Target, Holliday junction resolvase from Methanobacterium: MRKKIFENSGSADKIHDELIRSVVTQLEGKGFMVRANHIHHPNGTPRTVKGYTPDIHAFKNLKEIIIEVETCKTIHSDNLLKWRRFSFNNGRRFWLVVPPCCKESAEMKKEVFNLPMEVYCSNLNGKLDKVNV

Starting minibinder: MFLERFNRMLDVFEAEVKGGPTKEEKELTAIMRRLAKEVERLMEEIENSSDGKDAEKLEKKLLKLLEQLFAYVDKYLEIKRAQKAAEQ

Every structure here, and every gain, loss or tie, is computed rather than measured.

## Step 1: Val73Phe

With Val73Phe, the binder is far less likely to bind, by the model. Val73, on the binder's third helix, rests against target Met108, whereas the variant cannot be placed reliably at all. A bulky ring may crowd a spot that valine already fills.

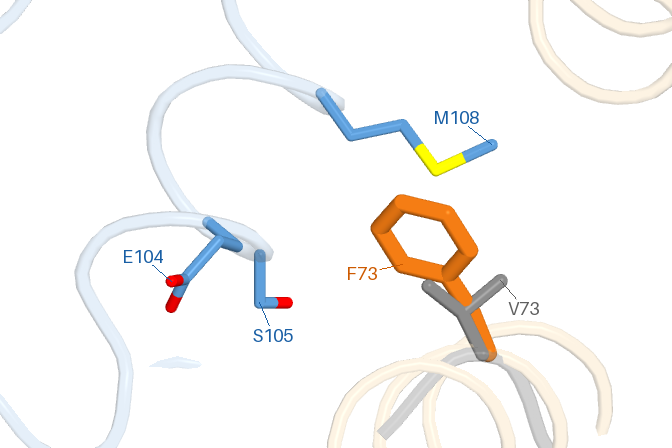
Val73Phe overlaid on the earlier pose near target Glu104, Ser105 and Met108, with the old side chain gray, the new one orange and target residues blue. Throughout, dashed lines are the polar contacts of just the one model drawn; the text follows the consensus of the predictions, so the two can differ.

## Step 2: Phe13Leu

Phe13Leu leaves the modelled interface essentially unchanged. Neither side chain at this first-helix position keeps in touch with the target, which may explain the tie. The starting design remains the incumbent.

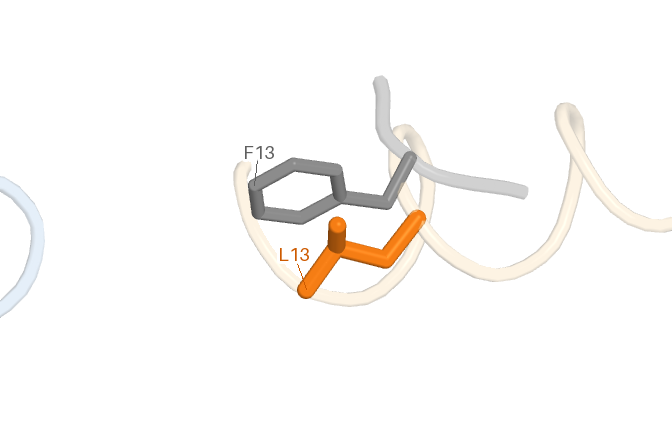
Phe13Leu, with no target residue near enough to draw.

## Step 3: Leu63Gln + Phe70Leu

The modelled interface deteriorates sharply under Leu63Gln + Phe70Leu. On the third helix, Leu63 touches target Asp78, while Phe70 spans target His76, Met108, Lys109 and Phe113. The variant has no dependable binding position. Shrinking that central ring is a plausible cause, but the two swaps cannot be separated.

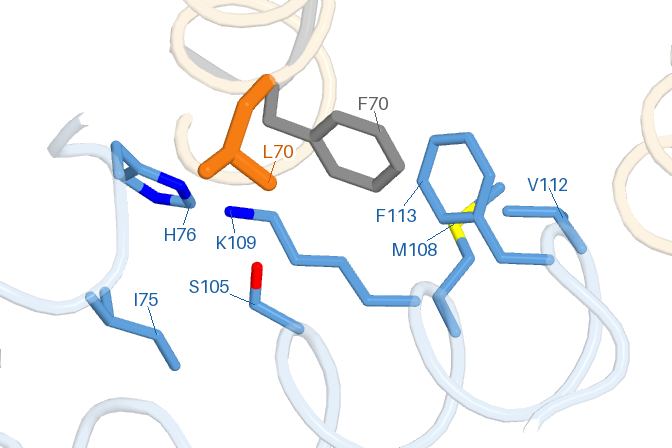
Phe70Leu overlaid on the earlier pose, among target residues including His76, Met108, Lys109 and Phe113.

## Step 4: Val73Ile

Val73Ile makes binding much less likely, by the model. Valine's contact with target Met108 gives way to an uncertain pose. Isoleucine is just one carbon larger and similarly hydrophobic, which suggests little spare room here.

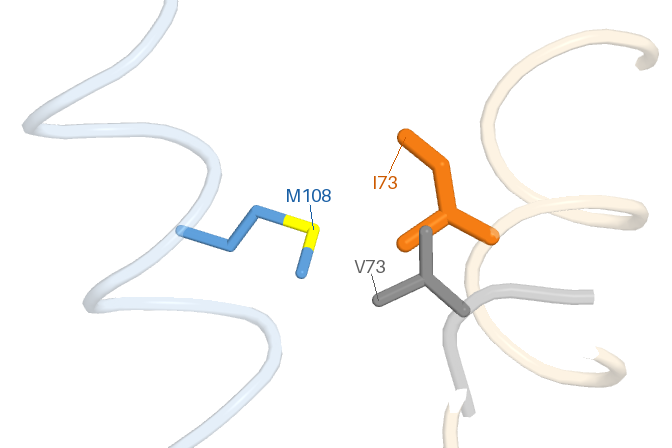
Val73Ile beside target Met108.

## Step 5: Arg5Lys + Glu78Val

With Arg5Lys + Glu78Val, the modelled interface deteriorates. Arg5, on the first helix, lies against target Val112 and Asn114; Glu78, on the third, has no regular partner. The variant's placement is unclear. Lysine keeps the charge but lacks arginine's broad, flat tip, though either swap could be responsible.

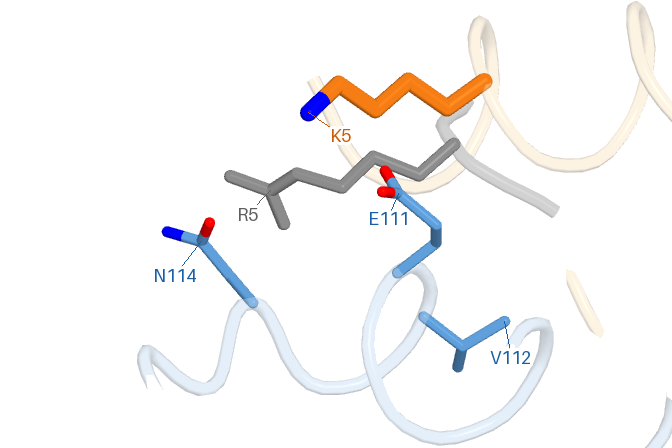
Arg5Lys near target Glu111, Val112 and Asn114.

## Step 6: Arg81Leu

Arg81Leu leaves the binder less likely to bind, by the model. Arg81, late in the third helix, forms a salt bridge with target Glu104 and a hydrogen bond to the backbone of target Cys101. Leucine can make neither, which probably explains why no convincing pose emerges.

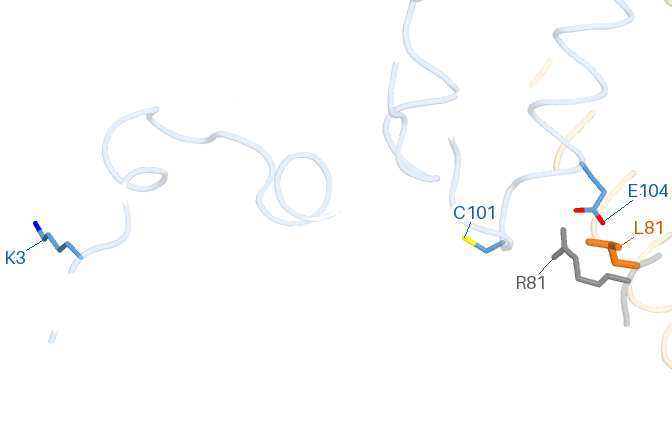
Arg81Leu with target Lys3, Cys101 and Glu104.

## Step 7: Val12Lys + Glu16Gln

The modelled interface improves with Val12Lys + Glu16Gln, and this variant becomes the incumbent. Neither first-helix position holds a consistent target contact before or after. Elsewhere, binder Arg5 gains a hydrogen bond to the backbone of target Val112, and binder Phe70 loses touch with target His76. The pair makes the binder more positive, which might suit the nearby target glutamates, but the contacts do not single out either swap.

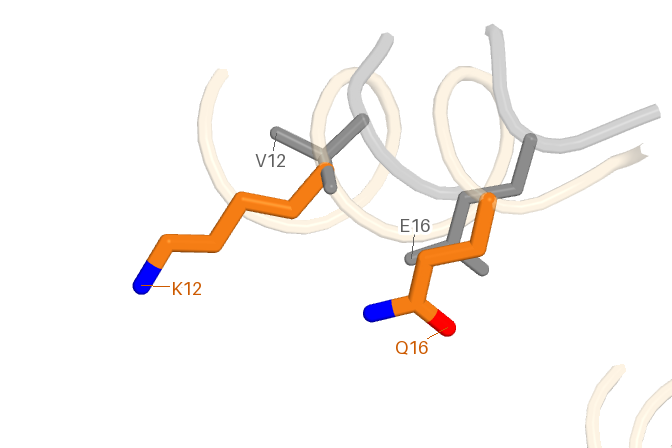
Val12Lys + Glu16Gln, with no target residue within drawing range.

## Step 8: Leu77Pro

Leu77Pro causes a large deterioration in the modelled interface. Leu77 leans on target Glu104 from the third helix, and the proline variant finds no reliable placement. Proline is shorter and lacks a backbone amide hydrogen, so it probably both removes the contact and distorts the helix.

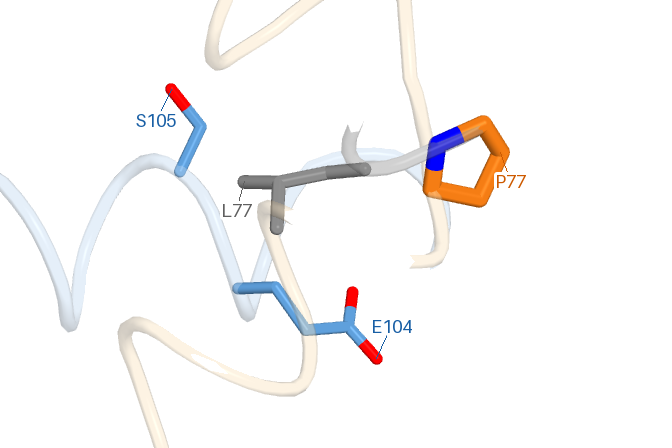
Leu77Pro superimposed on the earlier pose, near target Glu104 and Ser105.

## Step 9: Leu77Glu

By the model, Leu77Glu is far less likely to bind than the incumbent. Again the leucine's contact with target Glu104 gives way to an unresolved pose. Glutamate suits helices, but here it would put one negative charge beside another. Both replacements suggest a need for an uncharged, helix-friendly side chain.

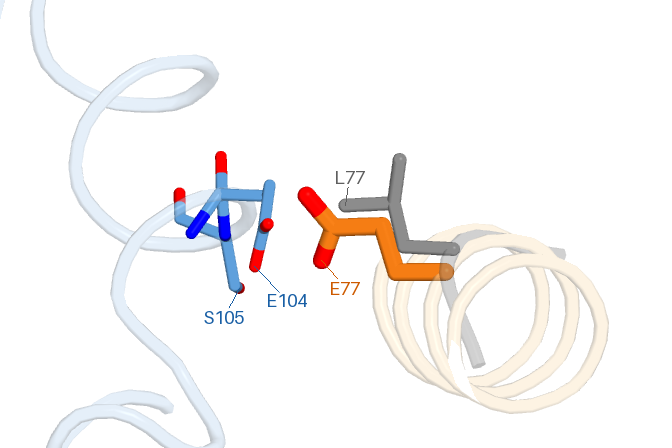
Leu77Glu superimposed on the earlier pose, near target Glu104 and Ser105.

## Step 10: Met9His

Under Met9His, the modelled interface deteriorates. Met9, on the first helix, lies along target Met108 and Glu111. Histidine still touches Met108 and hydrogen-bonds to Glu111, but binder Arg5, Val73 and Leu77 lose their contacts with target Asn114, Met108 and Glu104, respectively. The new bond apparently cannot offset a looser fit around the rigid ring.

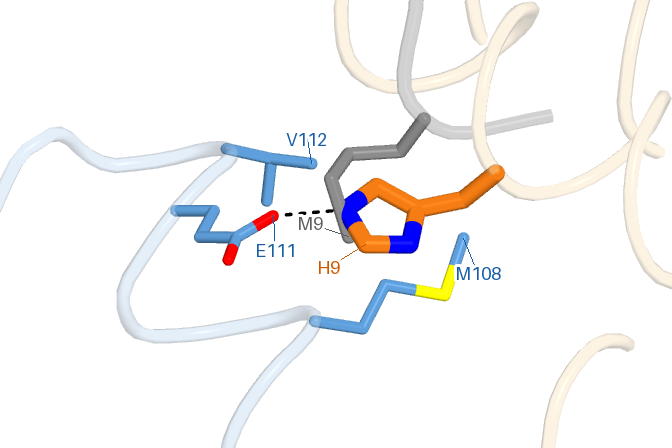
Met9His with target Met108, Glu111 and Val112.

## Step 11: Phe6Trp

Phe6Trp makes the design less likely to bind, by the model. Both rings reach from the first helix to target Met108 and Val112, and binder Phe70 even regains target His76. The contacts do not explain the decline; the larger ring may simply fit less comfortably.

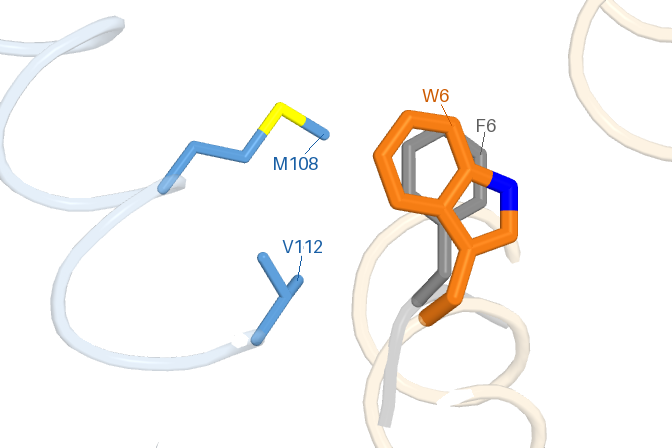
Phe6Trp against target Met108 and Val112.

## Step 12: Glu67Asp

With Glu67Asp, the modelled interface improves, giving a new incumbent. Glu67, on the third helix, has no lasting target contact in the preceding design. Aspartate hydrogen-bonds to target Ser77, including its backbone, and binder Leu63 also meets that serine, although binder Asp74 loses its hydrogen bond to target His76. The shorter side chain seems to hold the same charge at a more useful distance.

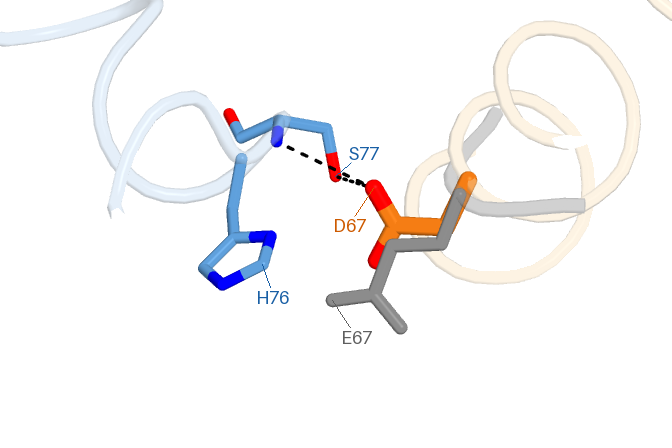
Glu67Asp near target His76 and Ser77.

## Step 13: Met9Phe

The modelled interface deteriorates with Met9Phe. Phenylalanine keeps methionine's contact with target Met108 but drops the one with Glu111. As with histidine, a stiff ring seems to follow this surface less well than a flexible chain.

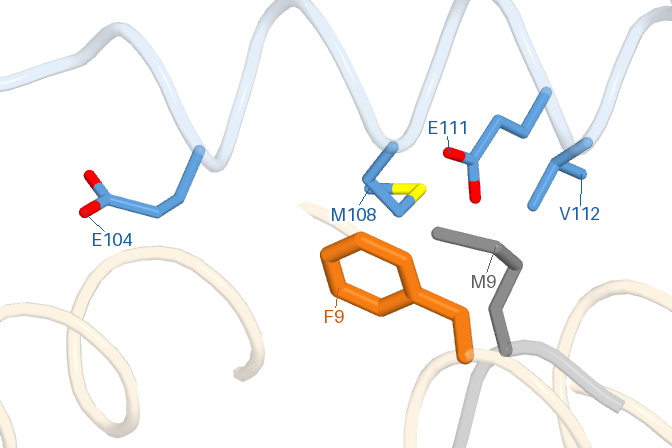
Met9Phe among target Glu104, Met108, Glu111 and Val112.

## Step 14: Lys80Trp

Lys80Trp is much more likely to bind, by the model, and takes over as the incumbent. Lys80, on the third helix, has no persistent partner, whereas tryptophan lies against target Glu104, probably covering its nonpolar stem.

The first helix also gains contacts: binder Arg5 with target Glu111, Met9 with target Glu107, and Leu10 with target Met108. Meanwhile binder Leu63 and Asp67 let go of target Ser77. The broad ring may reseat the binder so that its first helix engages more fully.

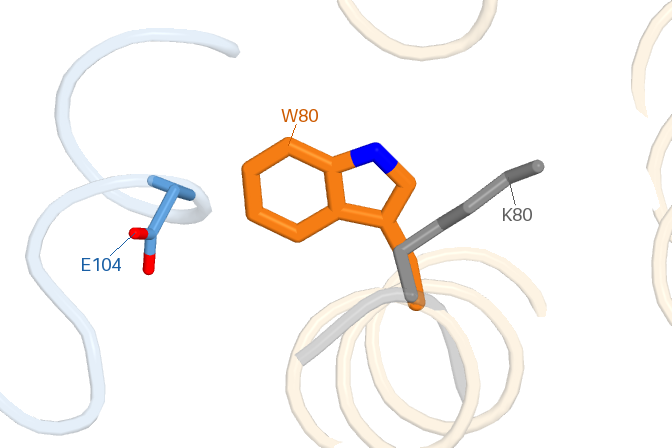
Lys80Trp beside target Glu104.

## Step 15: Met9Phe + Val73Phe

Together, Met9Phe + Val73Phe make binding less likely, by the model. Phe9 keeps methionine's contacts with target Glu107, Met108 and Glu111, and Phe73 reaches target Ser105 as well as Met108. Binder Phe70 and Arg81 pick up target Met108 and Cys101, respectively.

However, binder Arg5 loses target Glu111, Leu10 loses target Met108, and Lys12 loses a hydrogen bond that the incumbent makes to the backbone of target Val133. The rings may be nudging the first helix away, though their separate shares are unknown.

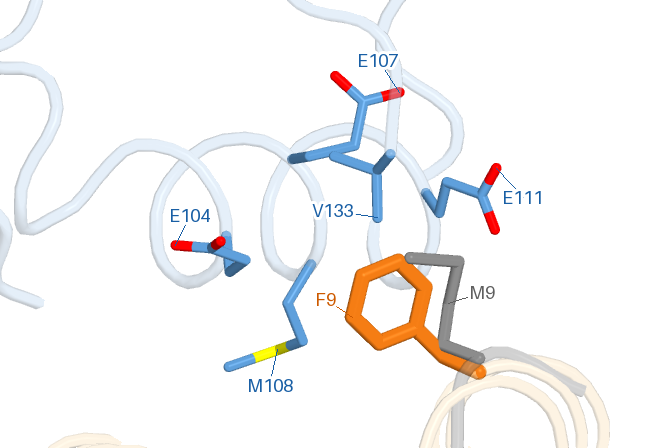
The Met9Phe swap of this pair, near target Glu104, Glu107, Met108, Glu111 and Val133.

## Step 16: Phe6Ile

With Phe6Ile, the modelled interface deteriorates. Isoleucine still touches target Val112 but no longer reaches Met108, which binder Leu10 also loses. Taken with the tryptophan result, this suggests that phenylalanine's size and shape suit the site.

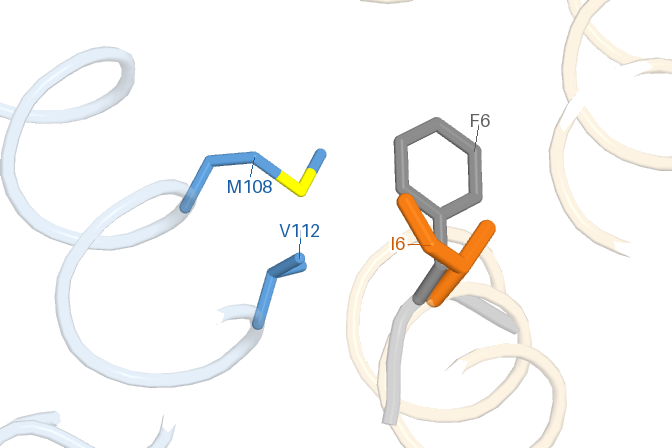
Phe6Ile near target Met108 and Val112.

## The resulting design

The best design comes from step 14 and carries Val12Lys + Glu16Gln + Glu67Asp + Lys80Trp. It is far more likely to bind than the start, by the model, and its interface is predicted with confidence.

Final sequence: MFLERFNRMLDKFEAQVKGGPTKEEKELTAIMRRLAKEVERLMEEIENSSDGKDAEKLEKKLLKLLDQLFAYVDKYLEIWRAQKAAEQ

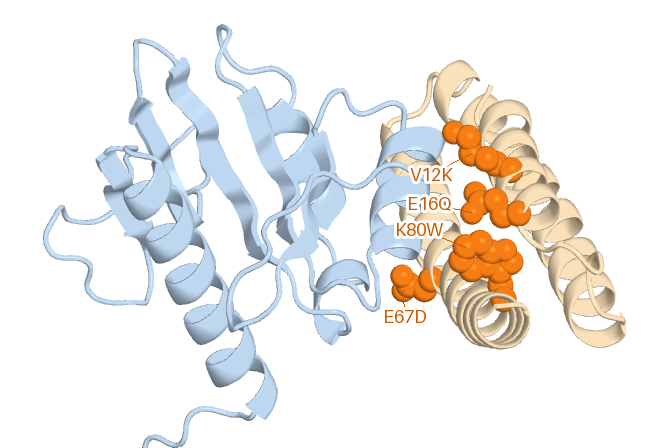
The whole final complex, with the target pale blue, the binder pale orange and side chains changed from the start as orange spheres.

## What this target wants

The predictions favor a closely fitted hydrophobic face over target Met108, Val112 and Phe113, supplied by binder Phe2, Phe6, Met9, Leu10, Leu66, Phe70 and Val73. Among the side chains tried, they prefer phenylalanine at 6, flexible methionine at 9 and small valine at 73. The ring at 70 looks important, but is changed only as part of a pair.

Around target Glu104, the predictions favor nonpolar Leu77, broad Trp80 and positively charged Arg81. At the edges, binder Asp74 hydrogen-bonds to target His76 and Ser105, while binder Arg5 and Lys12 bond to the target's backbone. Asp67 helps when introduced, though its bonds do not persist.

The predictions argue against enlarging binder position 73, putting rings at 9, resizing 6, placing proline or negative charge at 77, and removing the arginine at 81.